Scientist: How does a small protein grip a surface where oily side chains and tyrosine rings lie among charged groups that prefer water? That is the problem at this site on (5-formylfuran-3-yl)methyl phosphate synthase from Methanocaldococcus jannaschii.

The target is: MILLVSPIDVEEAKEAIAGGADIIDVKNPKEGSLGANFPWMIKAIREVTPKDLLVSATVGDVPYKPGTISLAAVGAAISGADYIKVGLYGVKNYYQAVELMKNVVRAVKDIDENKIVVAAGYADAYRVGAVEPLIVPKIARDAGCDVAMLDTAIKDGKTLFDFQSKEILAEFVDEAHSYGLKCALAGSIKKEHIPILKEIGTDIVGVRGAACKGGDRNNGRIDRELVKELKELCK

The starting minibinder is: MSLAEKDALRDKLEREAYRGYQPIRAELRKKIKATGDDLEEEELFREYQAKNDELEKIIESFR

Computed backbone of the complex, before any changes:
């Protein structure tokens, strides 16, 4: 299972790299769960990340604004991100989600067909009126995305498993794989959740708080020894 | 009832309503995946979206 770690700056990126993270994910928690960071921060983290490691960038918990979000996705791609992640926050239905993601896929793949586009839904979708978790793999498939993902929209100490059972998460994984997609699962993942996510066949696990000192995603800093422990559990 | 207790009740009601719609949404998703007919798929998605809209109205009524 691939370990994705979400630093907010260059110093945290160096810790994640040193700890053995497979994907370095550039986020901005001030702008939401999948909040976008600035182009120069994406570039700075790309520059300190070895060429053989992948860089991911989130482009927002997005409204239904396909043109605006396509421009944001292009911005992340040209700044050095290999994975472009879109959180389907303000997208009300399947048709809107597919249309938005089709435009993002076109915009990104026209720059570089090797870029990876991620459609991200939310395990706590009922809290924010987003599309339900189990439609996200079909949205991703029908839009031409590469990865289907779940995160949590609201960061209030509740985890992915507070909102979705192991059985539902296994169904999410199976649905993504039935379409030939990779799947990613995040949402305040704790160390004890990693064996469960491996068992159900998750391709990518995303963490931040579990890699931070004291388990504090806001005030703790990413620590290479915590990342190393998480990486050993992913193996 | 305290503010904390009112918030917990609201969240419980929202989750119960959400859970109550899971069987019909699961059934509609399975039919959508299985159909080879574009007109049937469009009709199924319309029904699916109507169920999502019903659920959202119920959830909003608790807020």
């Amino acid at each position: 299972m691939i370990l994705l770690v979400s630093p907010i700056d260059v110093e945290e990126a160096k810790e994640a790299i040193a700890g053995g993270a497979d994907i370095i994910d550039v986020k901005n928690p001030k702008e939401g769960s999948l909040g976008a960071n600035f182009p120069w921060m994406i570039k700075a983290i790309r520059e300190v990340t070895p060429k053989d490691l992948l860089v991911s960038a989130t482009v927002g918990d997005v409204p239904y604004k396909p043109g605006t979000i396509s421009l944001a996705a292009v911005g992340a791609a040209i700044s050095g991100a290999d994975y472009i992640k879109v959180g389907l926050y303000g997208v009300k239905n399947y048709y809107q989600a597919v249309e938005l993601m089709k435009n993002v896929v076109r915009a990104v793949k026209d720059i570089d067909e090797n870029k990876i586009v991620v459609a991200a839904g939310y395990a706590d979708a009922y809290r924010v009126g987003a599309v339900e978790p189990l439609i996200v793999p079909k949205i991703a498939r029908d839009a031409g995305c590469d990865v289907a993902m779940l995160d949590t929209a609201i960061k209030d100490g509740k985890t992915l498993f507070d909102f979705q059972s192991k059985e539902i998460l296994a169904e999410f994984v199976d649905e993504a794989h039935s379409y030939g997609l990779k799947c990613a699962l995040a949402g305040s993942i704790k160390k004890e959740h990693i064996p469960i996510l491996k068992e159900i066949g998750t391709d990518i696990v995303g963490v931040r708080g579990a890699a931070c000192k004291g388990g504090d995603r806001n005030n703790g800093r990413i620590d290479r020894e915590l990342v190393k422990e998480l990486k050993e559990l992913c193996k | 009832m305290s503010l904390a207790e009112k918030d917990a009740l609201r969240d419980k009601l929202e989750r119960e309503a959400y859970r109550g719609y899971q069987p019909i949404r699961a059934e509609l998703r399975k039919k959508i995946k299985a159909t080879g007919d574009d007109l049937e798929e469009e009709e199924l998605f319309r029904e699916y979206q109507a169920k999502n809209d019903e659920l959202e109205k119920i959830i909003e009524s608790f807020r």

Colleague: All the structures and binding effects here are computed predictions, not laboratory measurements. The binder has two helices and 63 residues, so any higher residue number belongs to the target.

Scientist: What happens with Arg25→Tyr and Ile32→Glu in the first helix, plus Gln49→His in the second?

Colleague: This variant is expected to reduce affinity sharply. Tyr25 lies against target Glu132 and Leu134 but cannot keep arginine's salt bridge to Glu132. Positions 32 and 49 let go of Lys138 and Asn93, and the binder shifts. No single swap can be blamed.

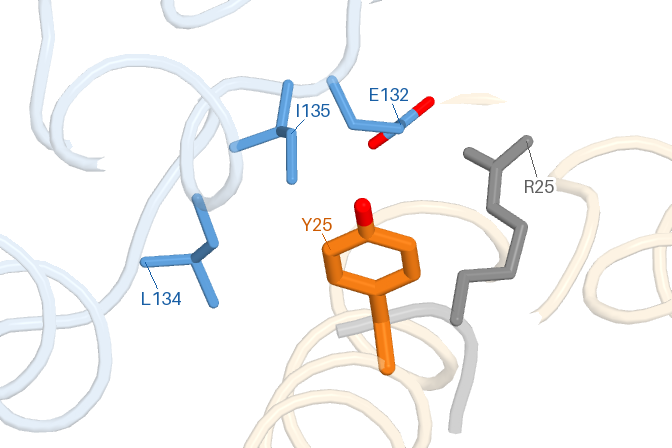
Arg25→Tyr near target Glu132, Leu134 and Ile135, with the old binder overlaid on the new pose, the old side chain gray, the new orange and the target blue. Only one of the repeated predictions is pictured each time, with dashes for its possible hydrogen bonds; a bond that most other predictions lack is treated as absent in the text.

Scientist: And Gln49→Tyr alone?

Colleague: It is predicted to be very harmful. Tyrosine keeps the contact with target Asn93, reaches Tyr95 and hydrogen-bonds to the Tyr94 backbone, but binder Asp11 and Arg15 lose Tyr126. Accommodating the ring may disturb the far end of the interface.

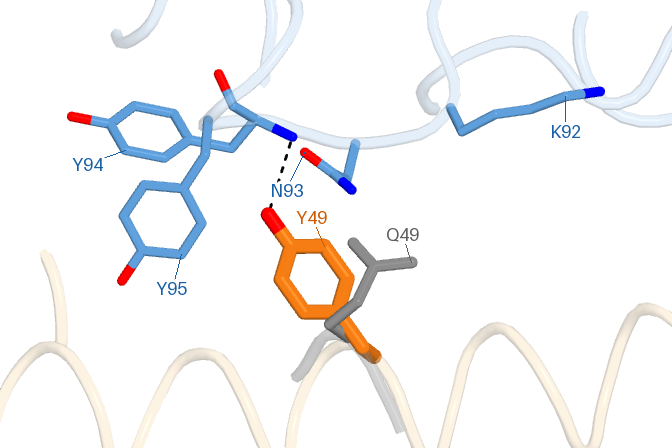
Gln49→Tyr beside target Asn93, Tyr94 and Tyr95.

Scientist: What about Asp11→Gln in the first helix, with Phe45→Ile and Gln49→Ile in the second?

Colleague: Together they are predicted to be harmless, with no gain. Ile45 keeps target Tyr94 and Tyr95 but leaves Lys138, which pairs with binder Glu41. Ile49 adds contact with Tyr95, while position 11 loses its hydrogen bond to Tyr126. These changes may cancel.

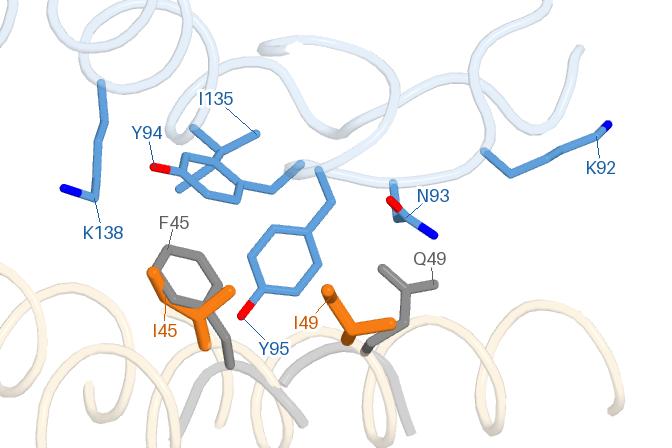
Phe45→Ile and Gln49→Ile near target Asn93, Tyr94 and Tyr95.

Scientist: Suppose Phe45→Ile comes with Gln49→Phe and, in the loop, Gly36→Glu?

Colleague: Expected affinity falls steeply. Position 36 stays off the target and Ile45 keeps phenylalanine's partners. Phe49 adds contacts with Tyr94 and Ile135, but binder Asp11, Glu14 and Arg15 lose Tyr126. That echoes Tyr49, though this variant doesn't isolate the ring.

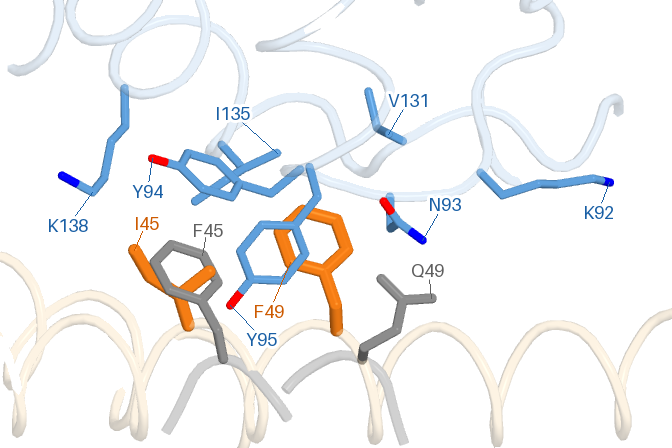
Phe45→Ile and Gln49→Phe among target Asn93, Tyr94, Tyr95 and Ile135.

Scientist: How does Gln49→Ser fare?

Colleague: Predicted affinity hardly moves. The shorter serine gives up target Asn93, suggesting that this contact is dispensable.

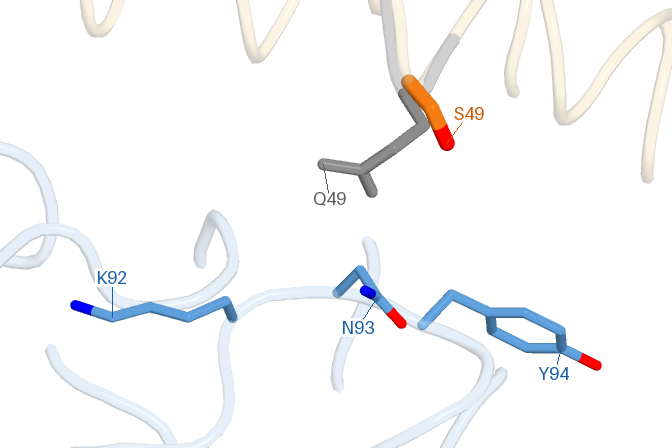
Gln49→Ser near target Lys92, Asn93 and Tyr94.

Scientist: And Phe45→Tyr?

Colleague: The swap is predicted to be neutral. The ring still rests on target Tyr94 and Tyr95, while Lys138 trades it for a salt bridge with binder Glu41. The added hydroxyl finds no hydrogen-bond partner on the target.

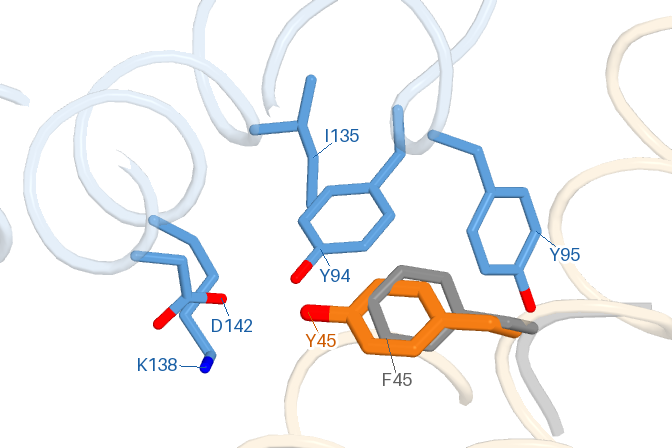
Phe45→Tyr beside target Tyr94, Tyr95 and Lys138.

Scientist: What of Phe45→Val?

Colleague: That is predicted to be harmless too. Valine loses target Lys138 but still touches both tyrosines, so a ring seems unnecessary here.

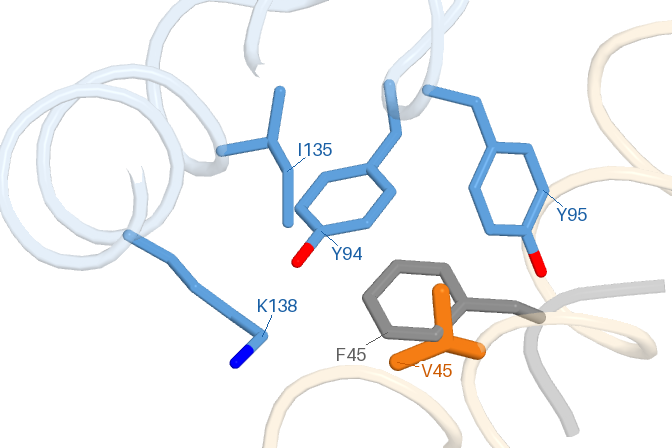
Phe45→Val beside target Tyr94, Tyr95 and Lys138.

Scientist: What does Asp11→Trp do?

Colleague: It is expected to reduce affinity greatly, leaving the starting design as the current lead. Aspartate hydrogen-bonds to target Tyr126, whereas the tryptophan variant cannot be placed reliably. Excess bulk is only a guess at the cause.

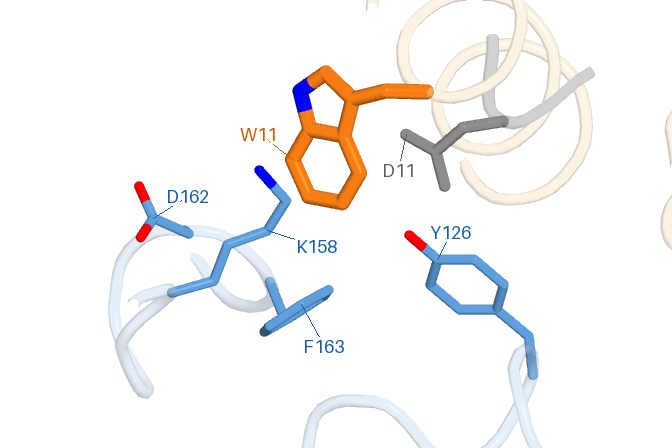
Asp11→Trp with target Tyr126, Lys158 and Asp162.

Scientist: And Glu56→Tyr, in the second helix?

Colleague: This is expected to enhance affinity, and it becomes the current lead. Glutamate only grazes target Gly129. Tyrosine lies against Gly129 and Tyr126 and hydrogen-bonds to the backbones of Tyr126 and Ala130. Glycine leaves backbone exposed, which probably suits a flat ring with a polar tip. The binder also shifts, and its Asp11 and Arg15 lose Tyr126, so that loss isn't always decisive.

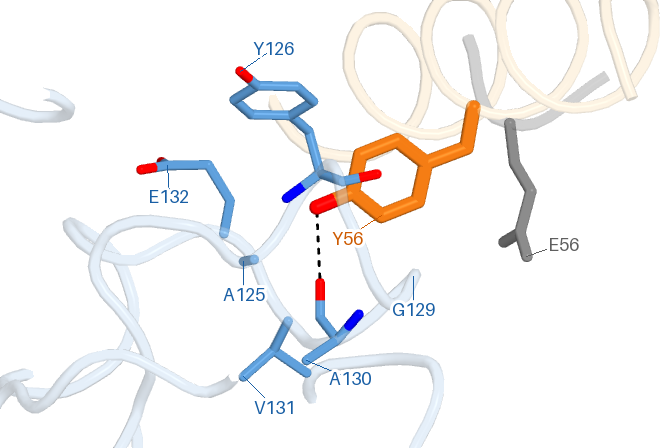
Glu56→Tyr with target Tyr126, Gly129 and Ala130.

Scientist: From there, what about Arg15→Phe and Arg29→Asn in the first helix, with Tyr56→Val?

Colleague: The combination is predicted to be very harmful. It removes the charge that pairs Arg29 with target Glu171, along with Tyr56's ring and hydroxyl. No dependable binding arrangement emerges, so there are no new contacts to interpret.

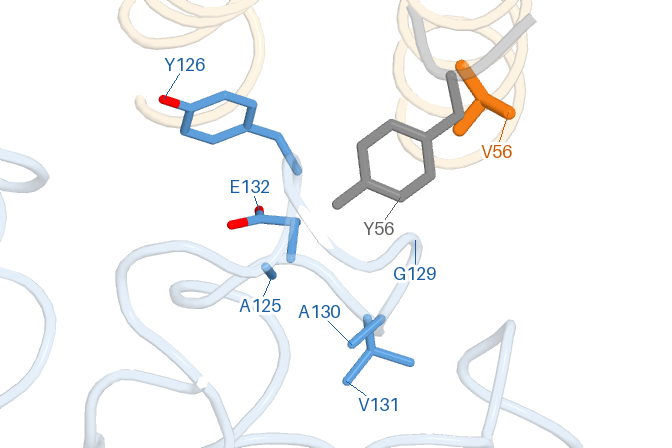
Tyr56→Val with target Tyr126, Gly129 and Ala130.

Scientist: And Phe45→Ile alone, with Tyr56 in place?

Colleague: It is predicted to be helpful and joins the current lead. Isoleucine keeps target Tyr94 but drops Ile135 and Lys138. Elsewhere, binder Tyr18 gains a hydrogen bond to Glu132, and Arg29 a salt bridge to Glu175. Perhaps the smaller side chain lets the shifted binder settle better.

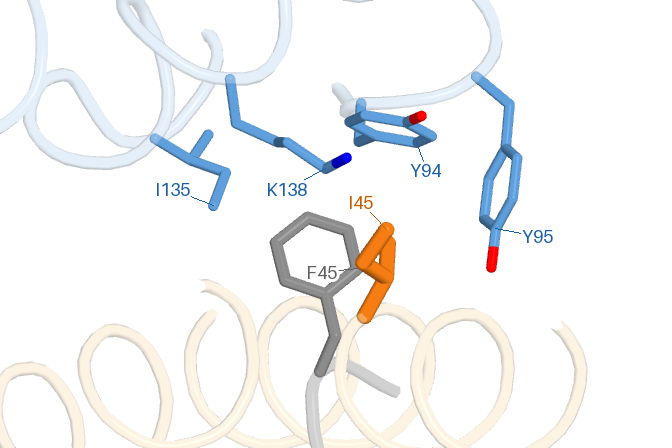
Phe45→Ile near target Tyr94, Ile135 and Lys138.

Scientist: What follows from Arg25→Lys?

Colleague: Lower affinity is expected. Lysine preserves the salt bridge with target Glu132, but those new Tyr18 and Arg29 bonds disappear. Keeping the charge apparently doesn't guarantee keeping the surrounding geometry.

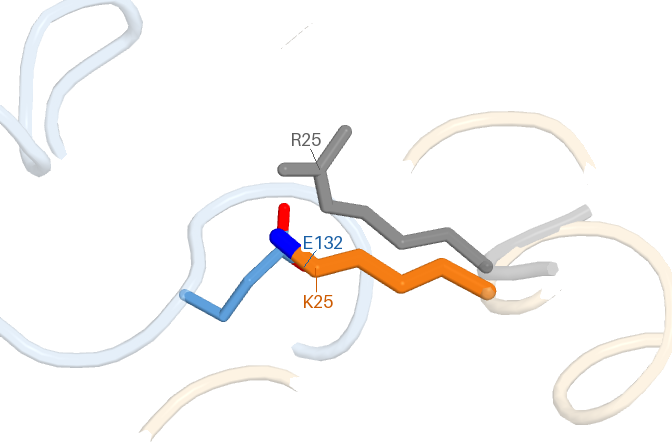
Arg25→Lys beside target Glu132.

Scientist: How about Tyr18→Trp and Gln22→Tyr in the first helix, plus Gln49→Met?

Colleague: They are expected to reduce affinity substantially. Trp18 still touches target Tyr126 but loses tyrosine's hydrogen bonds to Glu132 and Gln164. Position 22 leaves Ile168, and Met49 touches Tyr94 and Ile135 without the bond Gln49 now makes to the Tyr94 backbone. The lost polar links plausibly contribute.

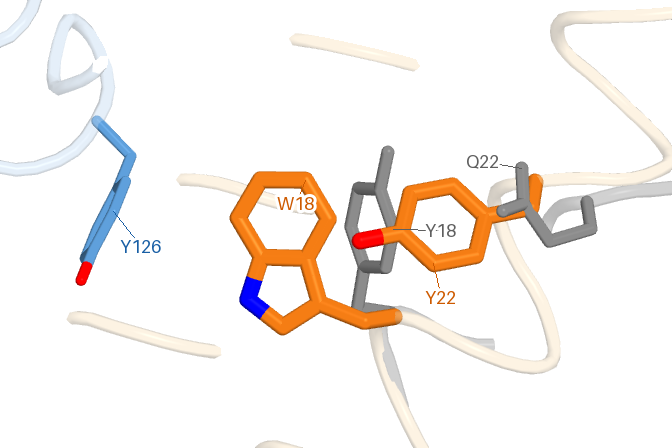
Tyr18→Trp and Gln22→Tyr with target Tyr126, the old binder overlaid on the new pose.

Scientist: And Lys57→Ala, in the second helix?

Colleague: It is predicted to be harmful. Neither residue holds on to the target, so direct contacts don't explain it. Binder Tyr18 and Arg29 again lose their bonds to Glu132 and Glu175, possibly an indirect effect.

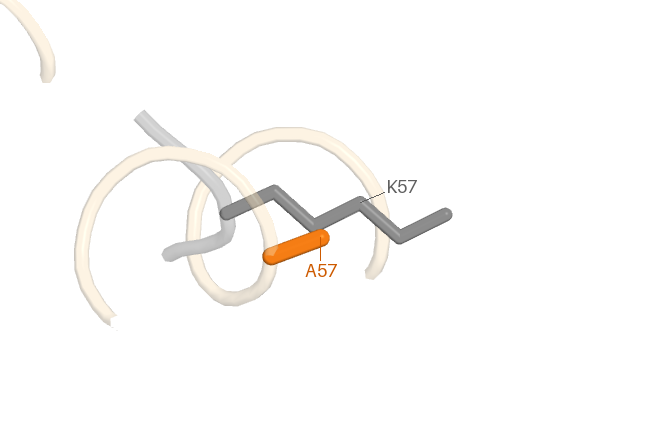
Lys57→Ala, with no target residue near enough to draw.

Scientist: What about Arg29→Val?

Colleague: The prediction is that it's harmless, and the current lead keeps arginine. Valine touches target Leu134, Glu171 and Glu175 without the salt bridges. Binder Lys33 now pairs with Glu171, which may compensate.

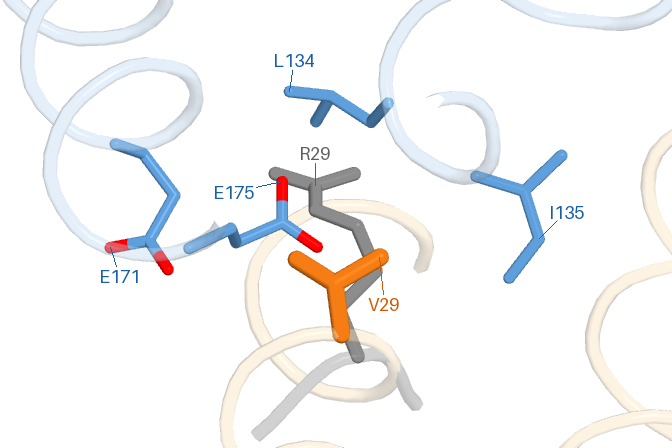
Arg29→Val near target Leu134, Glu171 and Glu175.

Scientist: And Glu14→Trp in the first helix, with Ile45→Met and Tyr48→Trp in the second?

Colleague: A large drop in affinity is expected. Trp14 stays on target Tyr126 and Met45 adds Ile135 and Lys138. Trp48, however, lies on Leu134 and Ile135 without tyrosine's hydrogen bond to Glu132, and binder Tyr18 loses its own. Depriving that carboxylate of partners may be costly.

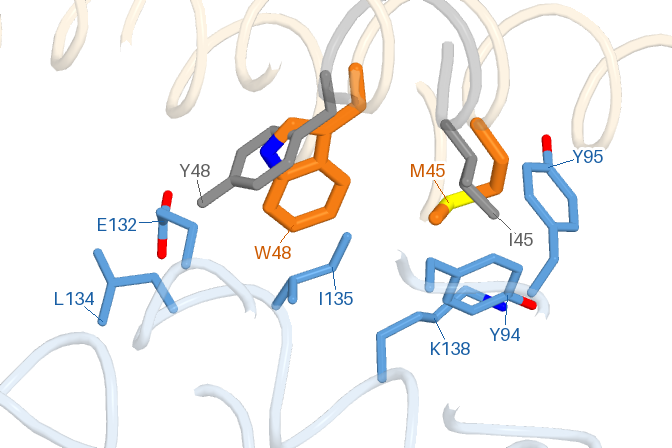
Ile45→Met and Tyr48→Trp among target Tyr94, Glu132, Leu134 and Ile135.

Scientist: What of Arg15→Leu and Arg25→Phe, with Asn52→Gln in the second helix?

Colleague: They are predicted to be slightly helpful and are kept. Leu15 rests on target Tyr126, which arginine only brushes, and Phe25 touches Glu132 without a salt bridge. Where Asn52 simply touches Glu132, the longer Gln52 also meets Val131 and hydrogen-bonds to the Lys92 and Glu132 backbones. The credit can't be divided among them.

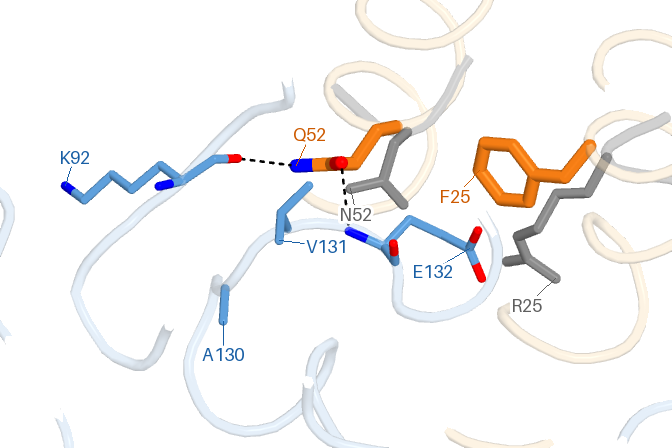
Asn52→Gln and Arg25→Phe near target Lys92, Val131 and Glu132.

Scientist: Which design comes out best overall?

Colleague: That last variant, with predicted binding far better than the start's. It carries Arg15→Leu, Arg25→Phe, Phe45→Ile, Asn52→Gln and Glu56→Tyr.

Its sequence is: MSLAEKDALRDKLELEAYRGYQPIFAELRKKIKATGDDLEEEELIREYQAKQDELYKIIESFR

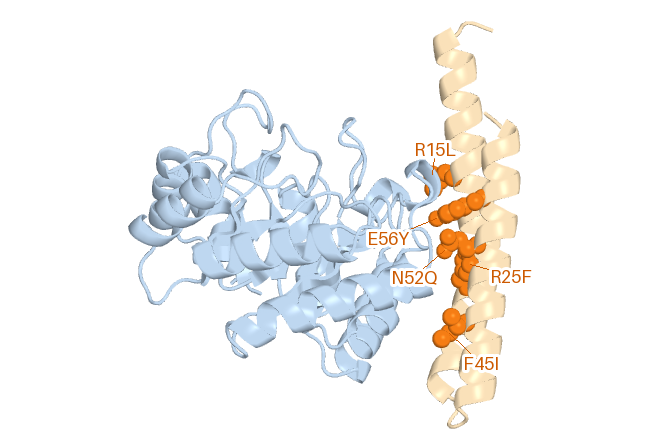
The final complex, with the target pale blue, the binder pale orange and the changed side chains as orange spheres.

Scientist: So what does this target want from a binder?

Colleague: The predictions favor side chains that both pack and hydrogen-bond along target Tyr126 to Glu132. Binder Tyr56 is the clearest case. Tyr18 and Tyr48 bonding to Glu132, Gln52 reaching the backbone, and Leu15 and Phe25 supplying nonpolar contact have support only from combined swaps. Position 45 tolerates several side chains against Tyr94, with isoleucine preferred over phenylalanine once Tyr56 is present, while Arg29's salt bridges look replaceable.

They disfavor aromatic rings at 49, tryptophan at 11, lysine at 25, alanine at 57 and, less certainly, tryptophan at 18 or 48. Judge each swap across the whole interface, since extra local contact can come with losses far away.